The target was an RNA-binding protein from Coprothermobacter, with this sequence: MCRSNTDSITRNISVGDVVKSVSGRTKGRFFVVVAENDRYVFLSDGENWPIGKSKKKNRKHVEGVGLKVERISDEEIRRFLRDLSRGGND

The starting antibody Fv, with heavy chain (HC) and light chain (LC) each numbered sequentially, was: VH: QVQLKESGPGLVAPSQSLSITCTVSGFSDKNSIDNWIRQPPGKGLEWLGMILYGGRAFYNSALKSRLSITKDNSKSQVFLKMNSLQTDDTARYYCAREVSLPGGPLGMQYWGQGTLVTVSA VL: DIQMTQTTSSLSASLGDRVTISCRASHDVENALNWYQQKPDGTLKLLIYYASSLQSGVPSRFSGSGSGTDYSLTISNLEQEDVATYFCQQNIWSASTFGGGTKLEIK

Co-folded model of the target and the binder:
Amino acid sequence: MCRSNTDSITRNISVGDVVKSVSGRTKGRFFVVVAENDRYVFLSDGENWPIGKSKKKNRKHVEGVGLKVERISDEEIRRFLRDLSRGGND
Amino acid sequence: QVQLKESGPGLVAPSQSLSITCTVSGFSDKNSIDNWIRQPPGKGLEWLGMILYGGRAFYNSALKSRLSITKDNSKSQVFLKMNSLQTDDTARYYCAREVSLPGGPLGMQYWGQGTLVTVSA
Amino acid sequence: DIQMTQTTSSLSASLGDRVTISCRASHDVENALNWYQQKPDGTLKLLIYYASSLQSGVPSRFSGSGSGTDYSLTISNLEQEDVATYFCQQNIWSASTFGGGTKLEIK
Repeated sequence: MCRSNTDSITRNISVGDVVKSVSGRTKGRFFVVVAENDRYVFLSDGENWPIGKSKKKNRKHVEGVGLKVERISDEEIRRFLRDLSRGGND
Repeated sequence: QVQLKESGPGLVAPSQSLSITCTVSGFSDKNSIDNWIRQPPGKGLEWLGMILYGGRAFYNSALKSRLSITKDNSKSQVFLKMNSLQTDDTARYYCAREVSLPGGPLGMQYWGQGTLVTVSA
Repeated sequence: DIQMTQTTSSLSASLGDRVTISCRASHDVENALNWYQQKPDGTLKLLIYYASSLQSGVPSRFSGSGSGTDYSLTISNLEQEDVATYFCQQNIWSASTFGGGTKLEIK
């Protein structure tokens, strides 16, 4: 007997994952998951939302983008997300 | 049924450290978020911090340098430590739990009765 | 940090009245706003979560409204058991803040 598809989708996001917000004022912005449970993800971008002042969102309001940050620090998160938003070059 | 009970020292001298234990009866899982709140006599509520099931803690920024929140899931206990107490740290200290089930309510649904800590010279 | 202001610190009303308690945030809290009741004996209880959702077991005469930075708790048909202090709390970020509280008395 199958479980809900919604539960499966939200269950796959874990600490270190890069996600995109899909709701609210931060829609379209990228974050790194620094903490989570079955309801919430705690999100950092290393600058406006540092690890110590993470944004809390419902898990249903983010999508994984298939990328993961290995080191969870404000500096590394900031660097990673800035490189991502530039899209790479040359 | 979740029940919380704080256990603390009662009376503490200035400059000493405060240690309070919150013992939680009932089931706990990864959706439990435990909070510490204090209330000076005749005053309002001040949020001190919280800890997620996995041990990640977040703190009131004004007090962060003096606070440590930890937990032992095997004993269903949450711990508050506050250093360098002064008389204005006199308050009733509460623990409170949010259980954030998918589709369920939010906020701190379960509260302890609080424990009074008096900081007196 | 987000500051939460309840400008009315105390309020007197009569049985059967409708009362409204206000709460203002220094920043948009996106409905991440809860209301708590503290009885005179110190007992705390969640009333409203996410600005307007009624907690199980709370009488329907309690309601929450608002958005952005401005929120309200309304008690219709005031009863003696509603004598208490009411606190708002924001939890949009990982750190929370309570308002200063509004003490409600029956005259």

All structures and changes in binding described here were computed predictions, with nothing measured at the bench.

The first variant put alanine in place of HC Gly103 and leucine in place of LC Asp28, and predicted affinity decreased sharply. Gly103 had only grazed target Arg39, whereas Asp28 had rested against target Arg25 and formed a salt bridge with it. The variant could not be placed reliably on the target. Losing the charge pair was a plausible cause, though replacing glycine might also have restricted the HC loop.

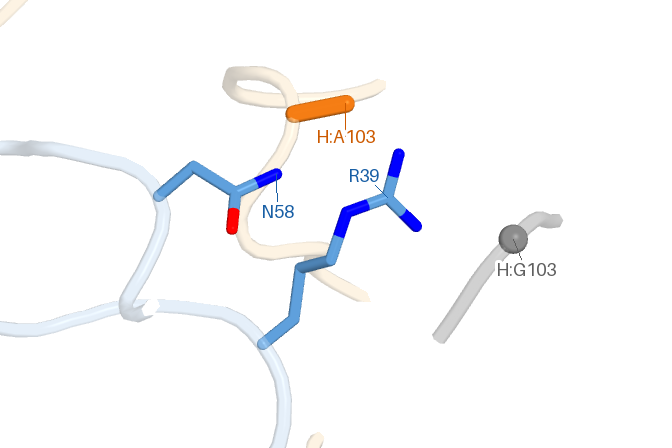
Alanine in place of HC Gly103, overlaid on the earlier pose near target Arg39 and Asn58, with the old side chain gray, the new one orange and target residues blue. Each close-up shows one of several predicted models, with close polar atoms joined by dashes; the text counts only contacts that most of the models share.

With proline in place of HC Ile33 and valine in place of HC Arg56, the design ranked worse. Ile33 had leaned on target Tyr40, while Arg56 had brushed target Val34, Ala35 and Ile51. No dependable binding geometry emerged; proline, which constrains the backbone, may have distorted the first HC loop.

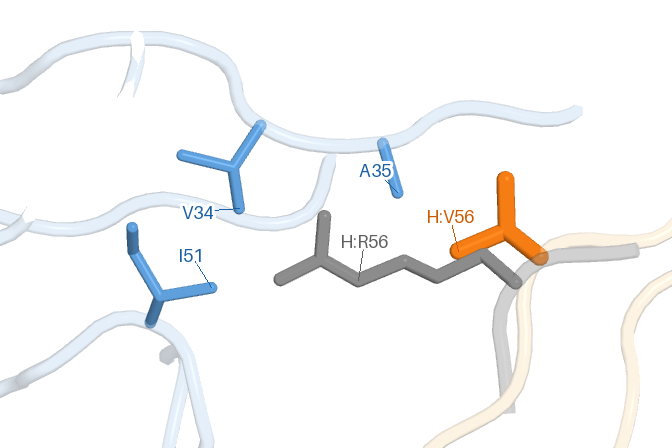
Valine in place of HC Arg56, beside target Val34, Ala35 and Ile51.

Leucine in place of HC Ile33 and aspartate in place of HC Gly104 increased predicted affinity. Leucine kept the contact with target Tyr40, while aspartate gave up glycine's backbone hydrogen bond to target Arg39. Elsewhere, HC Phe58 met target Ala35, and target Lys56 gained a salt bridge with HC Glu98 and a backbone hydrogen bond with LC Ile92. These gains may have outweighed the contacts that HC Lys30 and Pro102 lost with target Asp38. This variant became the parent, the design on which further substitutions were made.

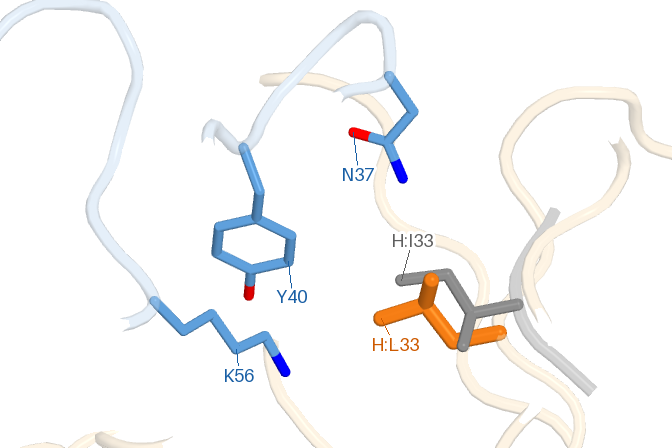
Leucine in place of HC Ile33, with target Asn37, Tyr40 and Lys56.

Glutamate in place of HC Leu52, together with glutamine in place of HC Gly103, was expected to hurt badly. Leu52 had lain against target Phe42, and Gly103 had scarcely reached target Arg39. The new complex was too uncertain to interpret, but a carboxylate would probably be a poor replacement for leucine against a nonpolar ring.

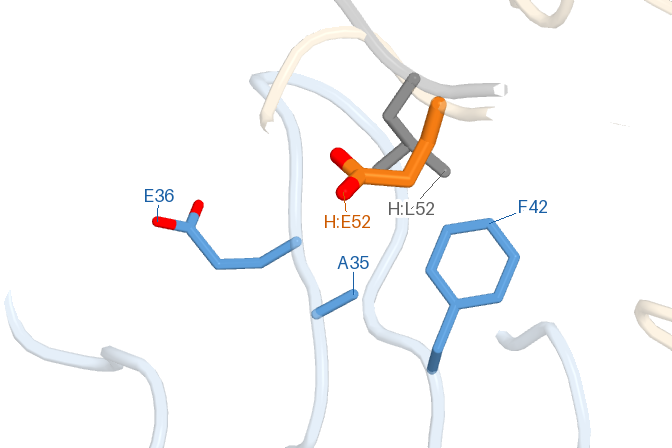
Glutamate in place of HC Leu52, near target Ala35, Glu36 and Phe42.

A variant with serine in place of HC Leu52, aspartate in place of HC Glu98 and alanine in place of HC Leu106 ranked far worse. The leucines had contacted target Phe42 and Tyr40, respectively, and Glu98 had bonded to target Tyr40 and Lys56. No trustworthy pose remained. Each new side chain was smaller, suggesting that they fell short of their partners.

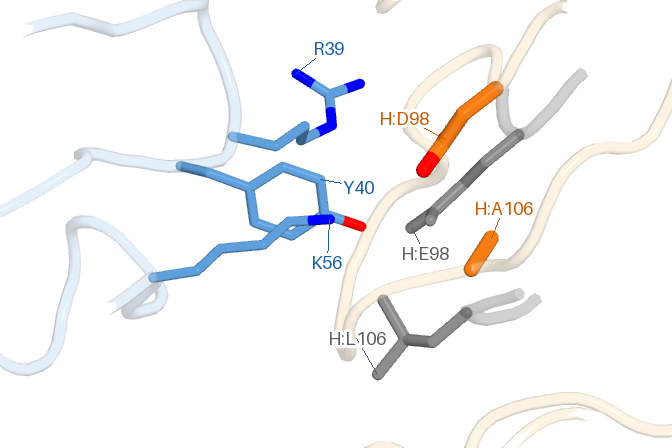
Aspartate in place of HC Glu98 and alanine in place of HC Leu106, with target Arg39, Tyr40 and Lys56.

Valine in place of HC Ser100, glutamate in place of LC Ile92 and valine in place of LC Ser94 gave much lower predicted affinity. In the parent, Ser100 sat against target Arg39 and Tyr40, Ile92 paired with the backbone of target Lys56, and Ser94 touched target Phe42 and hydrogen-bonded to target Ser54. Without a reliable structure for the variant, the loss could not be traced to any one of these.

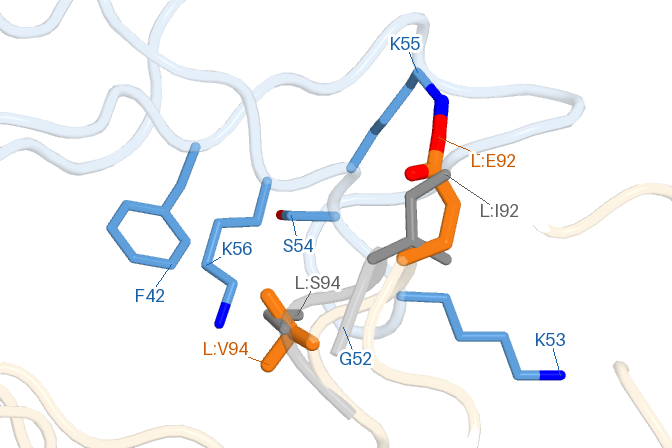
Valine in place of LC Ser94 and glutamate in place of LC Ile92, near target Phe42 and the stretch from Gly52 to Lys56.

With asparagine in place of HC Leu106 and aspartate in place of LC Glu30, predicted affinity decreased. Asparagine kept little of leucine's contact with target Tyr40. Glu30 had engaged target Arg25 and formed a salt bridge with target Lys55, but the shorter aspartate found no consistent partner. LC Asn91 also lost a hydrogen bond to target Lys56, so either chain could have contributed.

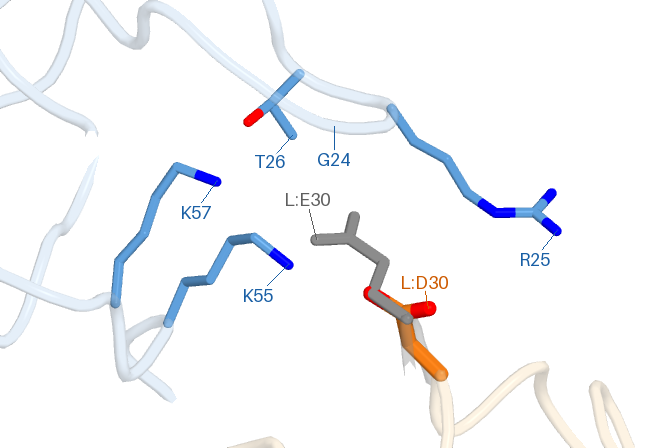
Aspartate in place of LC Glu30, near target Arg25, Lys55 and Lys57.

Glutamate in place of LC Ile92, serine in place of LC Trp93 and valine in place of LC Ser94 increased predicted affinity greatly. Glu92 kept the backbone bond to target Lys56 and added a salt bridge to target Lys55. Ser93 traded tryptophan's contact with target Trp49 for a hydrogen bond to the backbone of target Lys53. Val94 retained the backbone pairing with target Ser54 while nestling against target Phe42, Lys53 and Ser54.

All three were carried forward. The same glutamate and valine had fared poorly alongside HC Val100, suggesting that Val100 had been harmful, that LC Ser93 was needed, or both.

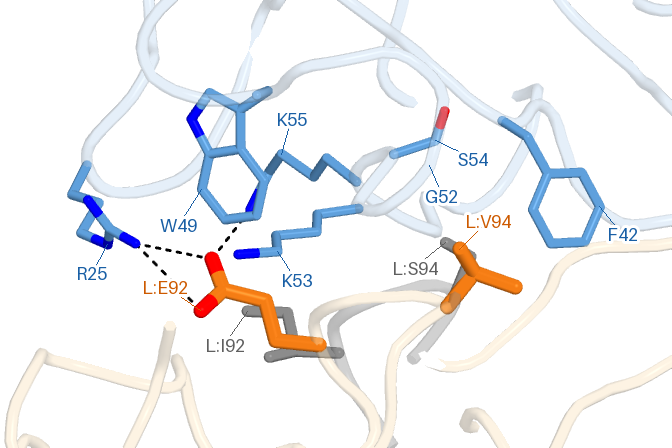
Valine in place of LC Ser94 and glutamate in place of LC Ile92, with target Phe42, Lys53, Ser54 and Lys55.

Tyrosine in place of HC Leu52, glycine in place of HC Leu101 and isoleucine in place of HC Leu106 ranked far worse than the new parent. Position 52 switched from target Phe42 to Ala35, position 101 lost its backbone hydrogen bond to target Arg39, and position 106 remained marginal. Acidic, small and aromatic replacements for Leu52 had now all accompanied large losses, consistent with a need for leucine's size and nonpolar character, although none was tested alone.

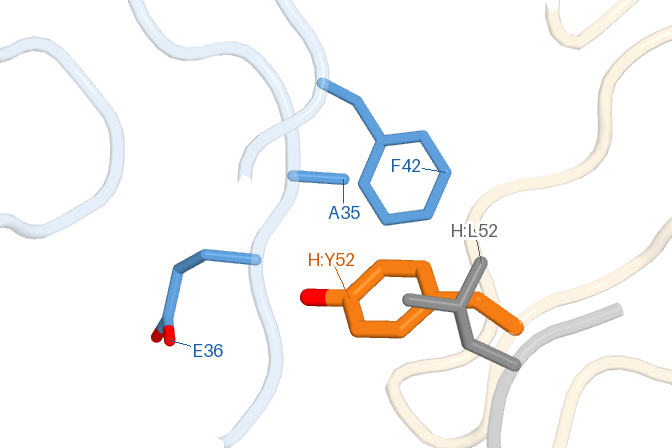
Tyrosine in place of HC Leu52, beside target Ala35, Glu36 and Phe42.

The next variant carried isoleucine in place of HC Asn31, phenylalanine in place of HC Leu101 and arginine in place of HC Gly103, and its predicted affinity was much lower. Ile31 stayed against target Asn37 and Asp38 but lacked asparagine's hydrogen bond to the Asp38 backbone. Phe101 lost the backbone bond to target Arg39, and Arg103 made no lasting contact. HC Phe58 left target Phe42, and LC Ser93 released target Lys53. New contacts, including some with target Tyr40 and Lys56, apparently did not compensate.

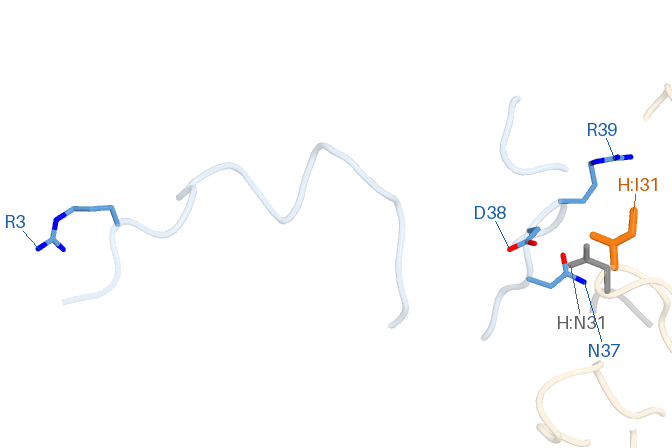
Isoleucine in place of HC Asn31, with target Arg3, Asn37, Asp38 and Arg39.

Arginine in place of HC Asn31 and alanine in place of HC Pro102 were expected to hurt. Arg31 still touched target Asp38, but lost the hydrogen bond to its backbone and brought a positive charge close to target Arg39. Position 102 stayed peripheral, making the lost bond and charge repulsion the likelier explanation.

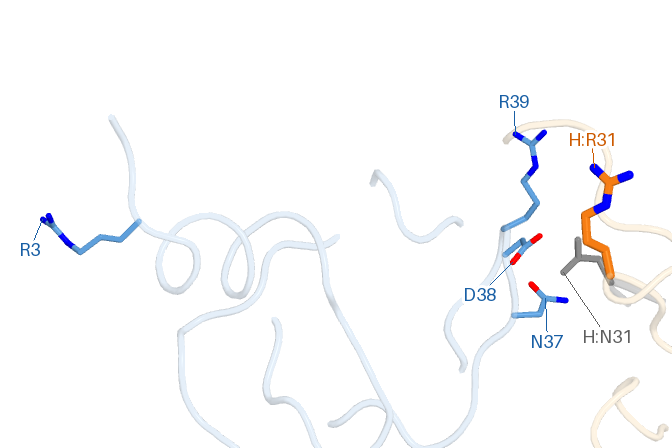
Arginine in place of HC Asn31, near target Arg3, Asn37, Asp38 and Arg39.

Alanine in place of HC Pro102, arginine in place of HC Gly103 and glycine in place of LC Asn91 left predicted affinity essentially unchanged. Before and after, the HC positions only skimmed target Arg39, as the LC position did target Lys56. The parent was retained. Tolerance of Ala102 and Arg103 here suggested that their companion substitutions had caused the previous two losses.

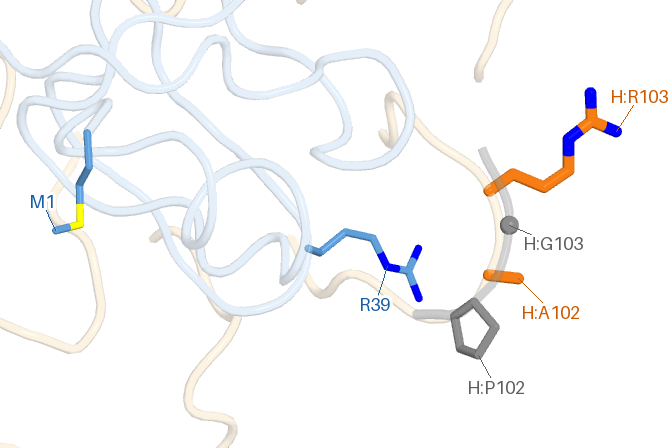
Arginine in place of HC Gly103 and alanine in place of HC Pro102, with target Met1 and Arg39.

With arginine in place of HC Ser100 and phenylalanine in place of HC Pro102, predicted affinity decreased steeply. Ser100 had fitted against target Arg39 and Tyr40, with Pro102 at the fringe. The variant had no well-defined pose, but a long, positive side chain beside target Arg39 could have caused both crowding and repulsion.

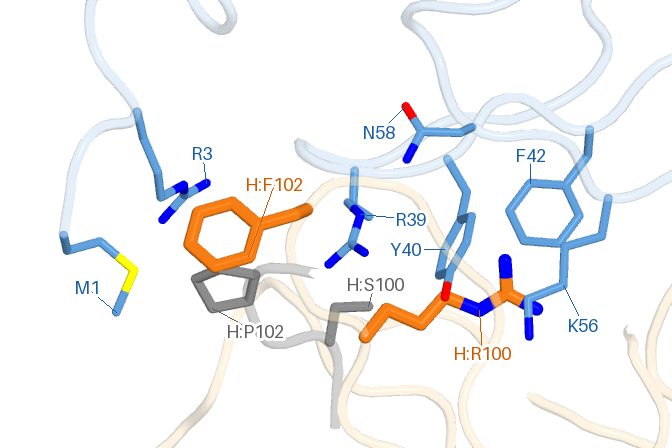
Arginine in place of HC Ser100 and phenylalanine in place of HC Pro102, overlaid on the earlier pose near target Arg39 and Tyr40.

Valine in place of HC Leu33, lysine in place of HC Phe58 and tryptophan in place of LC Asn91 ranked much worse. Leu33 had touched target Phe42, and Phe58 had covered target Val34, Ala35 and Phe42. The antibody now sat differently: Val33 met target Gly52, Lys58 bonded to target Glu47 and Asn48, and Trp91 made only glancing contacts. Its new salt bridge seemed a poor exchange for the nonpolar patch.

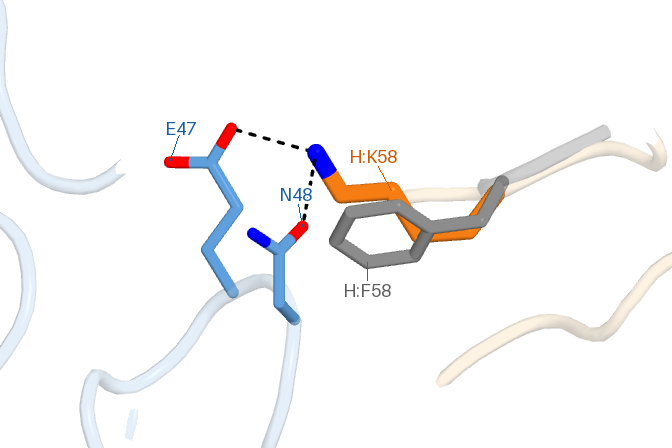
Lysine in place of HC Phe58, with the old binder overlaid on the new pose near target Glu47 and Asn48.

Lysine in place of HC Pro105 and aspartate in place of LC Glu30 gave higher predicted affinity, and both were kept. Local contacts did not explain why: Lys105 largely lost proline's contact with target Tyr40, and Asp30 held target Arg25 but dropped the salt bridge to target Lys55. HC Met50 and Phe58 also withdrew from target Phe42. The gain may have come from new hydrogen bonds, linking HC Asn31 to the backbone of target Arg39 and HC Ser100 to target Arg39 and Tyr40. Asp30 had earlier appeared in a lower-ranked variant, so it could not be called helpful by itself.

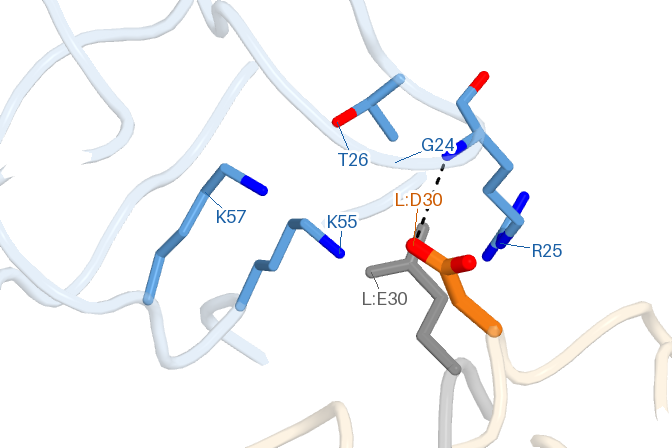
Aspartate in place of LC Glu30, beside target Gly24, Arg25, Thr26 and Lys55.

Histidine in place of HC Tyr59 and threonine in place of HC Ser100 ranked about level with this parent and were not adopted. Position 59 hardly reached target Gly52 in either form. Threonine lost the hydrogen bond to target Arg39 but stayed against it and still bonded to target Tyr40. Set beside the valine and arginine variants, this suggested that position 100 suited a small side chain bearing a hydroxyl.

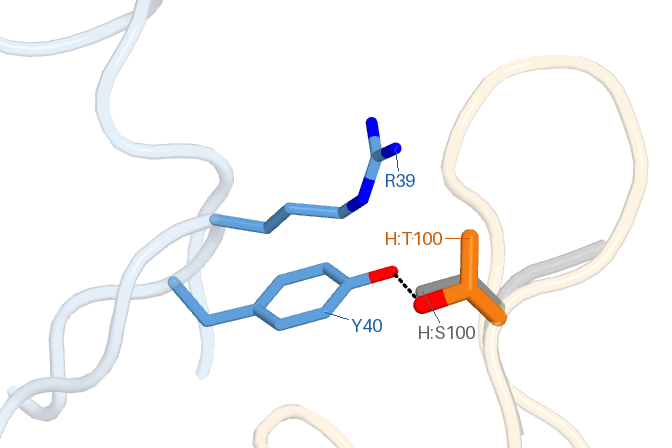
Threonine in place of HC Ser100, with target Arg39 and Tyr40.

Tryptophan in place of LC Asn91, aspartate in place of LC Glu92 and lysine in place of LC Val94 were expected to hurt severely. Asn91 had hydrogen-bonded to target Lys56, Glu92 had formed salt bridges with target Arg25 and Lys55, and Val94 had sat among target Phe42, Lys53, Ser54 and Lys56. No credible pose was found. Added bulk, a shorter acid and a lysine among lysines were all possible causes.

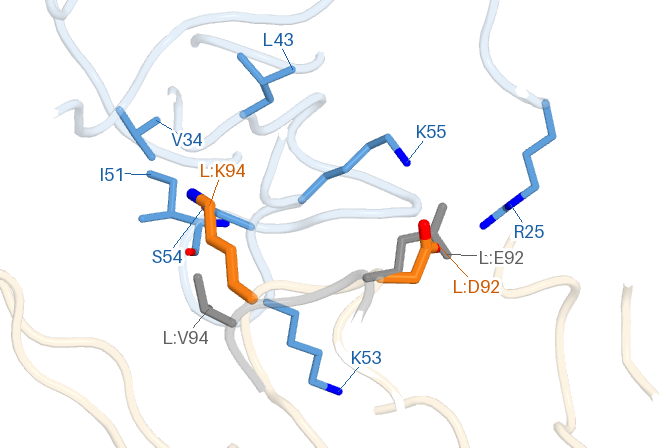
Lysine in place of LC Val94 and aspartate in place of LC Glu92, overlaid on the earlier pose near target Arg25, Lys53, Ser54 and Lys55.

The best design overall combined HC Leu33, Asp104 and Lys105 with LC Asp30, Glu92, Ser93 and Val94. It ranked far better than the start, and its interface was modelled with confidence. Its sequence was: VH: QVQLKESGPGLVAPSQSLSITCTVSGFSDKNSLDNWIRQPPGKGLEWLGMILYGGRAFYNSALKSRLSITKDNSKSQVFLKMNSLQTDDTARYYCAREVSLPGDKLGMQYWGQGTLVTVSA VL: DIQMTQTTSSLSASLGDRVTISCRASHDVDNALNWYQQKPDGTLKLLIYYASSLQSGVPSRFSGSGSGTDYSLTISNLEQEDVATYFCQQNESVASTFGGGTKLEIK

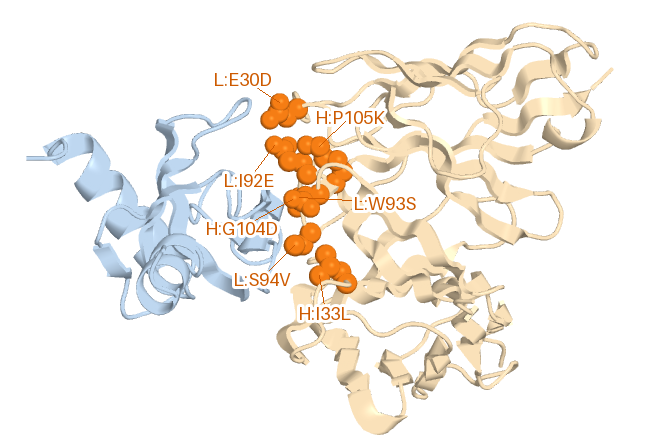
The whole final complex, with the target pale blue, the binder pale orange and the side chains that differ from the start as orange spheres.

Taken together, the predictions favored acidic side chains facing the target's basic residues. In the final model, LC Glu92 paired with target Arg25 and Lys55, HC Glu98 with target Lys56, and LC Asp1 with target Lys53. HC Asp104, marginal when introduced, now paired with target Arg39 and Lys60. The nonpolar patch appeared to want nonpolar partners: HC Leu33, HC Leu52 and LC Val94 around target Phe42, and HC Phe58 over target Val34 and Ala35.

The predictions also favored compact hydrogen-bonding side chains, namely asparagine at HC 31, serine or threonine at HC 100 and serine at LC 93, along with backbone pairing of LC 92 and 94 with target Lys56 and Ser54. They argued against positive charge at HC 31, HC 58, HC 100 and LC 94, against replacing HC Leu52, Leu101 or Leu106, and against shortening HC Glu98 or LC Glu92. Because every variant combined substitutions, each of these preferences remained an inference.